# Substitutions in a minibinder against dTDP-4-dehydrorhamnose 3,5-epimerase

Our starting design was a 63-residue minibinder that lay against dTDP-4-dehydrorhamnose 3,5-epimerase with its third strand and third helix. Every structure and binding outcome here was computed, not measured.

The target: MGKVISKKIAVNGVLLTPLKIITVKGGNVLHGMKSTDPGYEGFGETYFSVVEPNAIKAWKRHHQMTLNLIVPIGAIRFVIYDGRQSSSSYQEFSEVTLSTDYYFRLTVPPMIWMGFQGVSKTNSMLLNVADIAHTSEEADRQERNEIKYDWELGK

The starting binder: MRLTRDEVLAEFEKMEKEDPEKFKEDFPPEYYKRILEALDEYPNSDVLSDEVKGEYNVTMRFR

Predicted starting complex, target first:
């Protein structure tokens, strides 16, 4: 399926880092993150999130957390929206689909809205390696329809 | 360190000439291909490339 109407990454301050997959007998090694990597701002917590086929989880914005996102199982479409009024990419959407076929780490700085959607036939899994631990006051949420995005486009 | 796409490619050629065995180890073929495709896909991003403890990292930063 082509392509190609999907919005490539254009949000200021986002990082995209190609990652290694090392082929070994018994199972490949999928690199994640090193403390010397771009996007590492210190360690606060890490967690996995499972995303069912076609499930959409949106929208969350962190005030202080830098997200470092990796998809080792399945495929997840990430969508980010720049609501920062002073940003050169204000009101821009960007998206990228991560998987083992497109094995990259996505780094999302604070104050950017994010949502994601499972796009494989089976469950997908993301890993977040975050620089701070979650607190209830550190993130904002909006309902899926409060930031308008066509989750069917480019599927 | 910020590099252009051509500077990154020149650095890879240099590393391969200087130590081909280490280059193969550091940049397995699928990883090397992933880097090249990303550089082509995002030609206007800043490329952050740095050697830390004998390993180069290549990251695209968007403006």
């Amino acid at each position: 399926m082509g392509k190609v109407i999907s919005k490539k990454i254009a949000v200021n301050g986002v990082l995209l880092t190609p990652l290694k997959i090392i082929t070994v007998k018994g199972g490949n090694v999928l690199h994640g993150m090193k403390s010397t990597d771009p996007g590492y701002e210190g360690f606060g917590e890490t967690y996995f999130s499972v995303v069912e086929p076609n499930a959409i989880k949106a929208w969350k914005r962190h005030h202080q957390m830098t997200l470092n996102l990796i998809v080792p199982i399945g495929a997840i479409r990430f969508v980010i929206y720049d609501g920062r009024q002073s940003s050169s990419s204000y009101q821009e959407f960007s998206e990228v689909t991560l998987s083992t076929d497109y094995y990259f780490r996505l780094t999302v700085p604070p104050m950017i809205w994010m949502g994601f959607q499972g796009v494989s036939k089976t469950n997908s899994m993301l890993l977040n390696v975050a620089d701070i631990a979650h607190t209830s006051e550190e993130a904002d949420r909006q309902e899926r329809n409060e930031i308008k995005y066509d989750w069917e486009l480019g599927k | 360190m910020r590099l252009t796409r051509d500077e990154v490619l020149a650095e890879f050629e240099k590393m391969e000439k200087e130590d081909p065995e280490k280059f193969k180890e550091d940049f397995p073929p699928e990883y090397y291909k992933r880097i090249l495709e990303a550089l082509d896909e995002y030609p206007n991003s800043d490329v952050l490339s740095d050697e830390v403890k004998g390993e180069y990292n290549v990251t695209m930063r968007f403006r």

In the binder's strand, Met60 and Phe62 paired backbone to backbone with target Gly13, Val14 and Leu16. In its helix, Tyr31, Arg34 and Ile35 gathered around target Pro18, while Ala38 met target Phe104. Each variant was compared with the best design so far, which we will call the reference.

## 1. Tyr31Trp and Tyr42Leu

Binder Tyr31 lay against target Pro18, Leu19 and Lys20, and binder Tyr42 against target Lys8, Ile9 and Leu16. For tryptophan and leucine here, the prediction was greatly impaired binding. The variant could not be placed reliably; extra bulk at 31 or the missing ring at 42 may have been responsible.

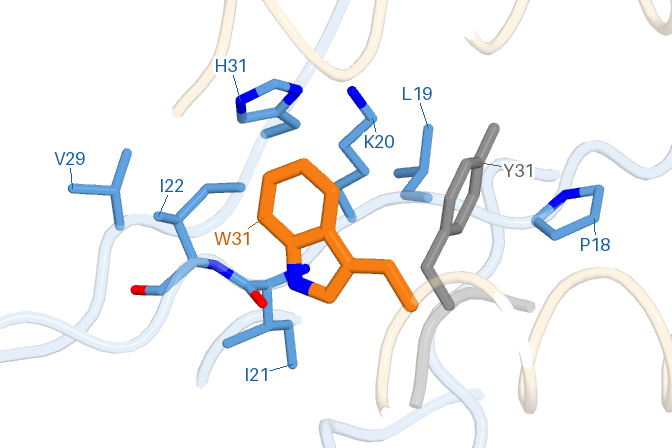
Tyr31Trp overlaid on the reference pose, with the old side chain gray, the new one orange, and target residues, including Pro18, Leu19 and Lys20, blue. Only one of the repeated predictions is pictured each time, with dashes for its possible hydrogen bonds; some don't hold up in repeat predictions, and the text doesn't count them.

## 2. Ile35Met, Asn57Tyr and Thr59Tyr

Binder Ile35 touched target Pro18, Asn57 touched target Pro38, and Thr59 hydrogen-bonded to target Thr17. With these substitutions, binding was computed to be much weaker. No dependable pose emerged. Perhaps the tyrosines were too large to replace compact polar residues.

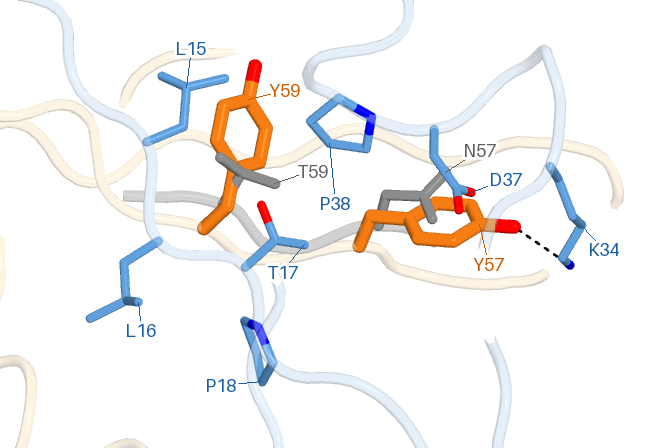
Thr59Tyr and Asn57Tyr, with target Leu15, Thr17 and Pro38.

## 3. Arg61Tyr and Arg63Leu

Binder Arg61 rested on target Leu15, while Arg63 grazed target Ala10, Asn12 and Ser88. Tyrosine and leucine were predicted to make the binder far less potent. Its placement was uncertain, though a rigid ring at 61 might fit poorly where a slender chain had lain.

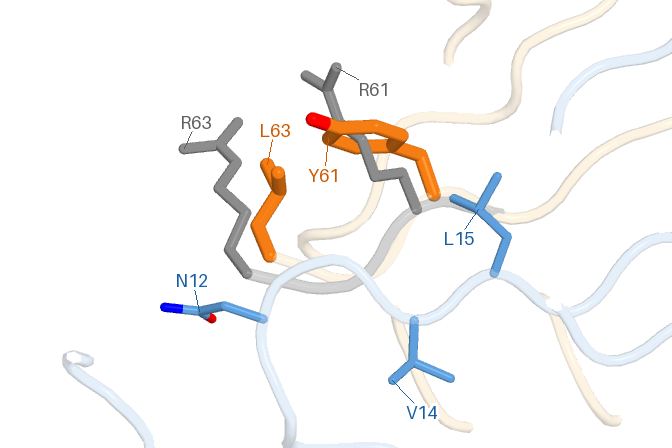
Arg61Tyr and Arg63Leu, with target Asn12, Val14 and Leu15.

## 4. Pro28Ala, Tyr42Gln and Leu48Phe

Binder Pro28 met target Lys20, Tyr42 covered target Lys8, Ile9 and Leu16, and Leu48 brushed target Leu15. With all three replaced, the target was expected to find the binder a much looser partner. There was no trustworthy pose, but losing the ring at 42 was again a possible cause.

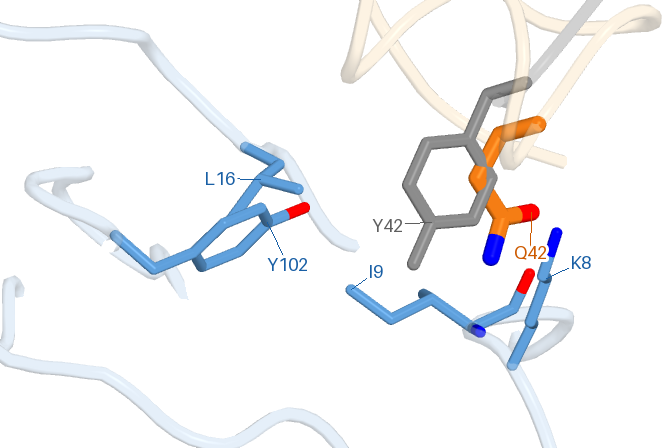
Tyr42Gln overlaid on the reference pose, with target Lys8, Ile9, Leu16 and Tyr102.

## 5. Glu41Val, Met60Tyr and Arg63Leu

Binder Glu41 touched target Lys8 and hydrogen-bonded to target Tyr102, Met60 lay over target Leu16 and Pro18, and binder Arg63 was peripheral. Following these substitutions, the modelled complex showed impaired binding.

Binder Val41 lost the glutamate's contacts, and Tyr60 kept its backbone bond to target Leu16 but no longer packed there. Either loss could have mattered. Since the pose survived with binder Leu63, Arg61Tyr became the likelier cause in variant 3.

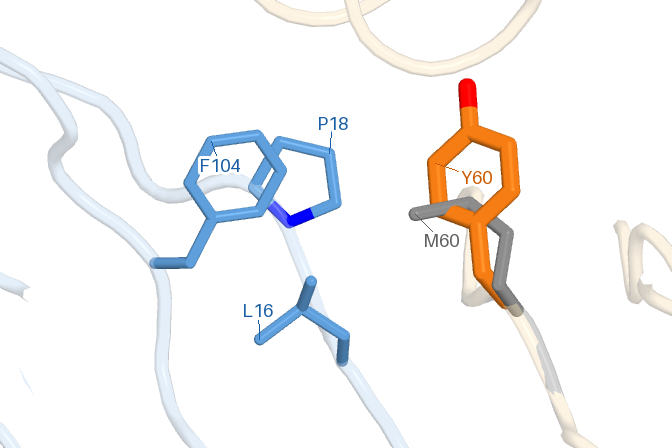
Met60Tyr, with target Leu16, Pro18 and Phe104.

## 6. Tyr42Trp, Arg61Ile and Arg63Lys

Recall that binder Tyr42 covered target Lys8, Ile9 and Leu16, Arg61 met target Leu15, and binder Arg63 sat at the edge. For tryptophan, isoleucine and lysine, the prediction was improved binding, and this variant became the reference.

Binder Trp42 kept the tyrosine's partners, reached target Lys7 and hydrogen-bonded to target Tyr102. Binder Ile61 stayed on target Leu15. The broader ring and isoleucine's preference for strands may both have helped.

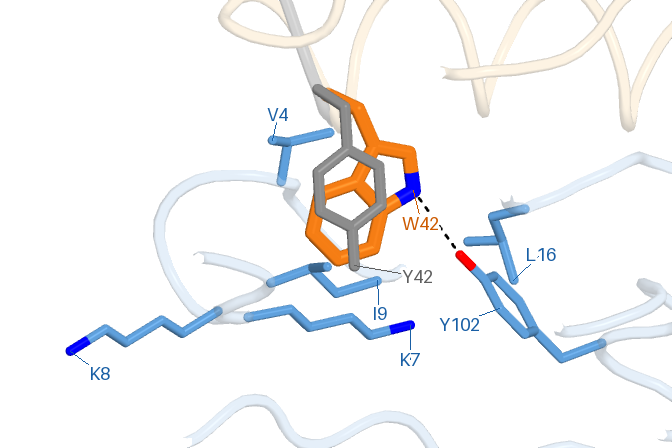
Tyr42Trp, with target Lys7, Lys8, Ile9, Leu16 and Tyr102.

## 7. Ala38Phe and Phe62Leu

Binder Ala38 faced target Phe104, and Phe62 nestled among target Ile9, Val14 and Leu16. With phenylalanine and leucine, computed binding fell far below the reference. No reliable pose was found. A ring replacing alanine's methyl group could have pushed the helix away, though that substitution was never tested alone.

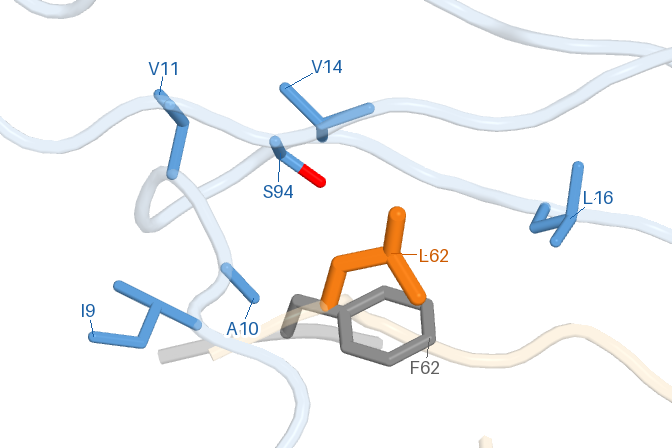
Phe62Leu, with target Ile9, Val14 and Leu16.

## 8. Val8Ala and Glu25Arg

Binder Val8, in the first helix, had no lasting target contact, and Glu25, in the second, only skimmed target Lys20. Alanine and arginine were predicted to make the binder far more potent, and both were carried forward.

Neither residue gained a contact. Elsewhere, binder Trp42 and Phe62 reached target Ala10, while binder Pro28 and Arg34 lost some packing. The contacts did not explain so large a gain.

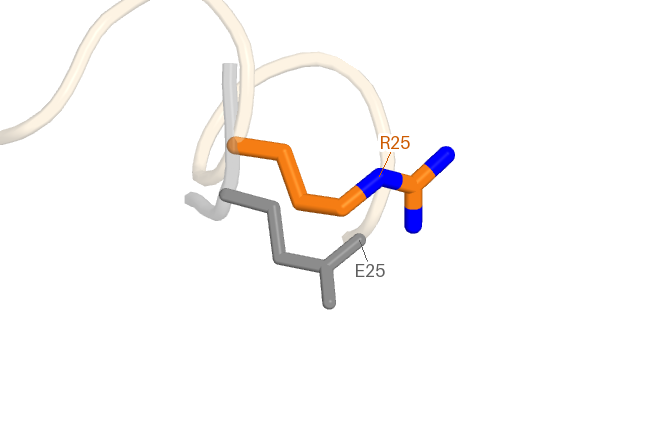
Glu25Arg, with the parent binder overlaid on the variant's pose and no target residue near enough to draw.

## 9. Tyr31Asn, Trp42Tyr and Phe62Leu

Binder Tyr31 spanned target Pro18 to Lys20, Trp42 now touched target Lys8 and Ala10, and Phe62 met target Ala10, Val14, Leu16 and Val96. With these substitutions, the target was expected to find the binder an essentially unchanged partner, so the reference stayed.

Binder Asn31 gave up the ring's packing but hydrogen-bonded to the backbone of target Leu19. Binder Tyr42 met target Leu16 and bonded to the backbone of target Glu95, and binder Leu62 preserved the strand pairing. Gains and losses may have cancelled. The tolerance of leucine also pointed toward Ala38Phe in variant 7.

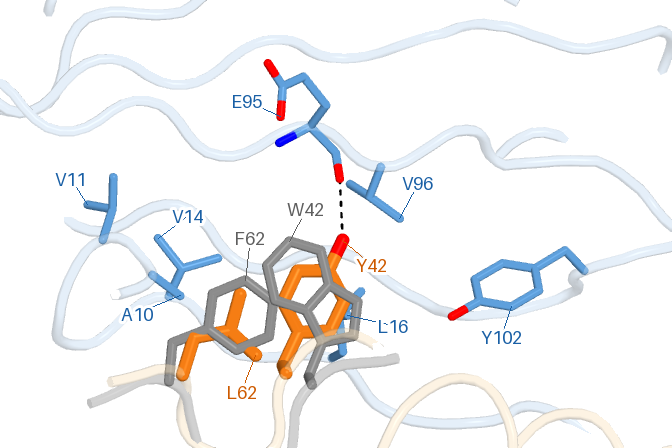
Phe62Leu and Trp42Tyr, with target Ala10, Val14, Leu16 and Glu95.

## 10. Tyr31Asn, Arg34Thr and Thr59Val

Binder Tyr31 and Arg34 hydrogen-bonded to the target backbone at Pro18 and Leu19, and binder Thr59 to target Thr17. Following these substitutions, the modelled complex showed severely impaired binding and no settled arrangement. Asparagine had just been tolerated, so suspicion fell on the shorter chain at 34 or the missing hydroxyl at 59.

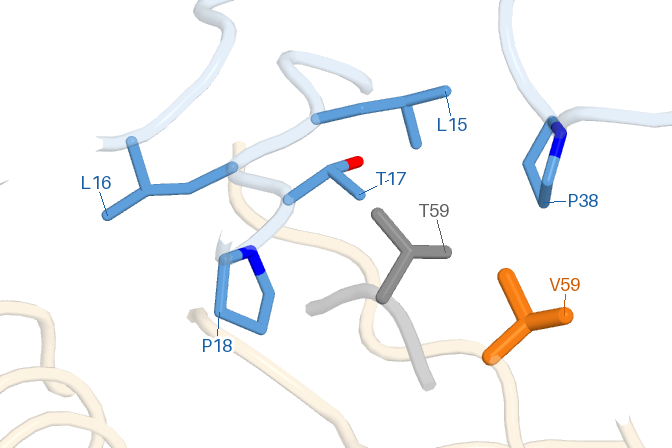
Thr59Val overlaid on the reference pose, with target Leu15, Thr17 and Pro38.

## 11. Ile35Met, Glu41Asp and Ile61Val

Binder Ile35 touched target Pro18, and Ile61 touched target Gly13 and Leu15. Binder Glu41 formed a salt bridge with target Lys8 and a hydrogen bond with target Tyr102. For methionine at 35, aspartate at 41 and valine at 61, the prediction was greatly impaired binding. Without a credible pose, we could only infer that shape and reach mattered even when chemistry was conserved.

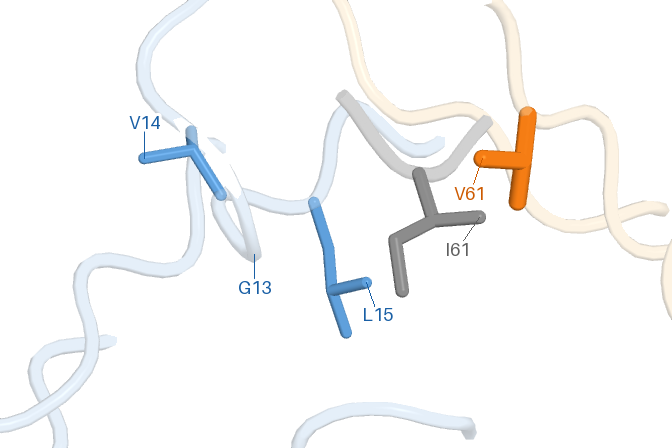
Ile61Val overlaid on the reference pose, with target Gly13, Val14 and Leu15.

## 12. Glu41Asp and Ile61Ser

Binder Glu41, the partner of target Lys8 and Tyr102, was shortened again, and Ile61, over target Leu15, became serine. Computed binding was much weaker than for the reference, and the placement was unresolved. Serine would offer a leucine little hydrophobic surface, but aspartate could also have been responsible.

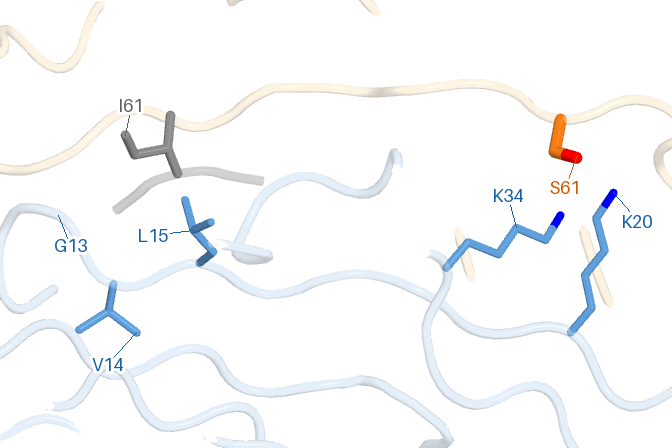
Ile61Ser overlaid on the reference pose, with target Gly13, Val14 and Leu15.

## 13. Asp40Glu, Glu41Gln and Phe62Leu

Binder Asp40 had no regular target partner, Glu41 paired with target Lys8, and Phe62 lay against target Val14 and its neighbours. These substitutions were predicted to make the binder far less potent.

The binder shifted, none of the new residues held a contact, and binder Glu55 lost its salt bridge to target Lys34. Removing the charge at 41 may have mattered in this reference, where it had a partner.

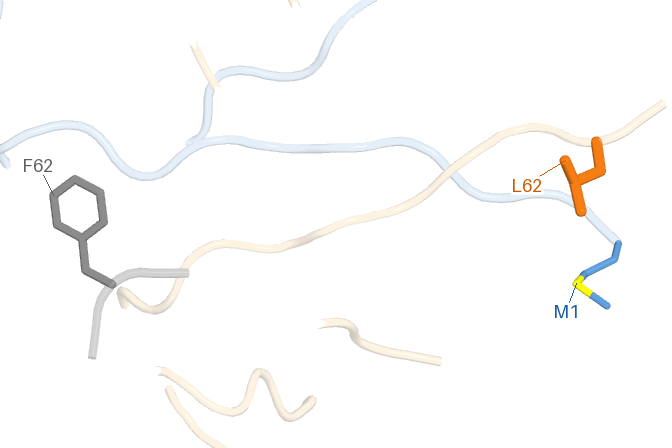
Phe62Leu, with the parent binder overlaid on the variant's pose and target Met1 drawn.

## 14. Pro28Glu, Trp42Phe and Phe62Leu

Binder Pro28 now only brushed target Lys20, Trp42 touched target Lys8 and Ala10, and Phe62 met target Ala10, Val14, Leu16 and Val96. With all three replaced, the target was expected to find the binder about as tight a partner, and the reference stayed.

Binder Glu28 made no lasting contact. Binder Phe42 took up target Leu16 and Val96, which position 62 had released, suggesting that these two positions could share one hydrophobic patch.

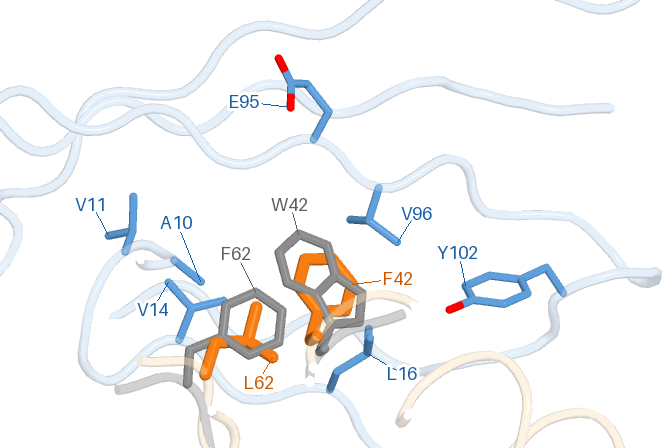
Phe62Leu and Trp42Phe, with target Ala10, Val14, Leu16 and Val96.

## 15. Asp26Tyr, Ile35Val and Pro43Val

Binder Asp26 hydrogen-bonded through its backbone to target Lys20, Ile35 touched target Pro18, and binder Pro43 had no consistent contact. Following these substitutions, the modelled complex showed far poorer binding and no clear pose. Reduced packing at 35 or a loop loosened by losing proline were plausible, untested explanations.

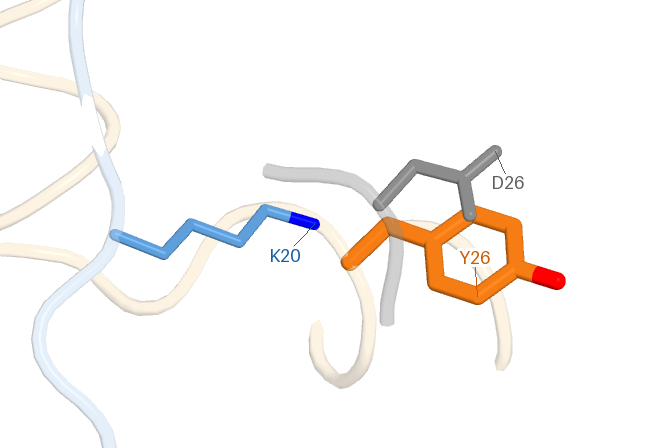
Asp26Tyr overlaid on the reference pose, with target Lys20.

## 16. Trp42Tyr, Ser49Leu and Phe62Leu

Binder Trp42 and Phe62 both touched target Ala10, the latter also covering target Val14, Leu16 and Val96, while binder Ser49 had no stable contact. For tyrosine at 42 and leucines at 49 and 62, the prediction was improved binding, and this variant became the reference.

As in variant 9, binder Tyr42 met target Leu16 and Glu95, and Lys63 gained a backbone bond to target Ala10. Binder Glu41 let go of target Lys8 and Tyr102, and binder Leu49 stayed off the interface. The advantage over variant 9 could have come from keeping binder Tyr31 or from an indirect effect of Leu49.

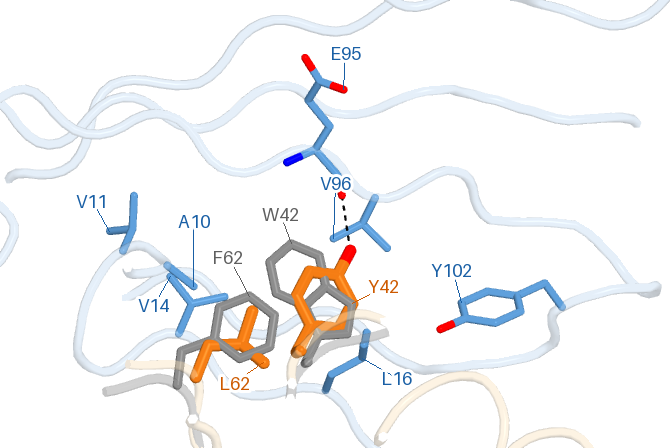
Phe62Leu and Trp42Tyr, with target Ala10, Leu16, Glu95 and Tyr102.

## 17. Arg34Met and Glu41Ile

Binder Arg34 now hydrogen-bonded to the backbone of target Asp101 and leaned on target Tyr102 and Phe104, while Glu41 only grazed target Glu95 and Tyr102. Methionine and isoleucine were predicted to leave the binder about equally potent, and neither was kept.

Binder Met34 lay against target Pro18, Tyr102, Tyr103 and Phe104, and Ile41 touched target Gly2. Broader nonpolar contact may have offset the lost hydrogen bond.

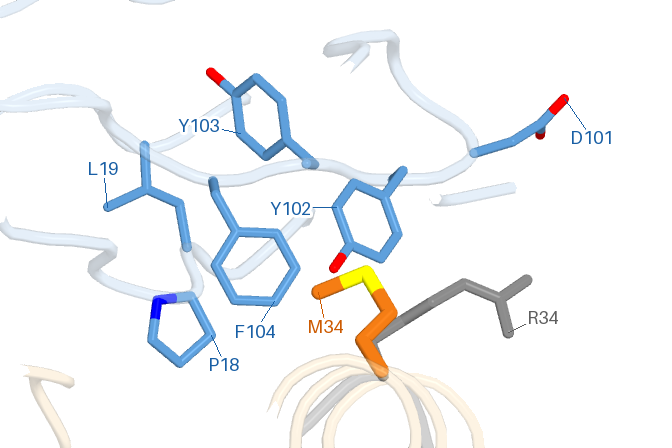
Arg34Met, with target Pro18, Asp101, Tyr102, Tyr103 and Phe104.

## What this target wants from a binder

Variant 16 was the best overall, with far better predicted binding than the start. It carried Val8Ala, Glu25Arg, Ser49Leu, Arg61Ile, Phe62Leu and Arg63Lys, with position 42 back at tyrosine.

Its sequence: MRLTRDEALAEFEKMEKEDPEKFKRDFPPEYYKRILEALDEYPNSDVLLDEVKGEYNVTMILK

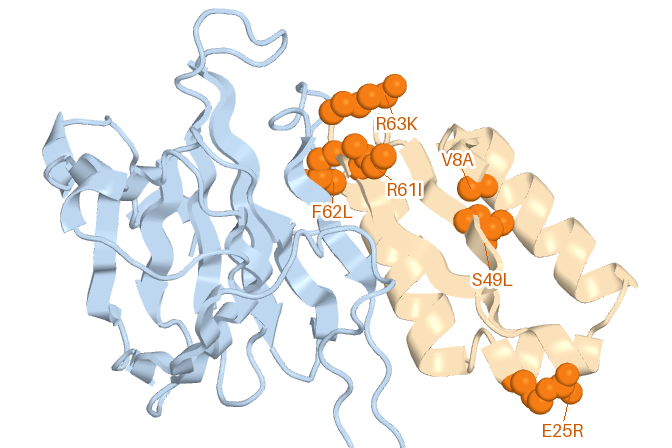
The whole final complex, with the target pale blue, the binder pale orange, and side chains that differ from the start as orange spheres.

The predictions favored a binder strand whose residues 60, 62 and 63 bonded to the target backbone at Leu16, Val14, Gly13 and Ala10. Along it, they favored Thr59 for its hydrogen bond to target Thr17, Met60 over target Leu16, Ile61 over target Leu15, and leucine or phenylalanine at 62.

Beside that strand, they favored an aromatic ring at binder position 42, Tyr31 and Ile35 around target Pro18, and a small residue at 38 and a long one at 34 against target Phe104. Asparagine was tolerated at 31, and binder Glu41 appeared replaceable once its polar contacts had gone. The largest gain came from Val8Ala with Glu25Arg, outside the main contacts.

The predictions disfavored variants with large rings at binder positions 38 or 59 to 61, no ring at 42, a smaller residue at 61, or a replacement for Ile35. Because substitutions always came in groups, each of these preferences remains an inference.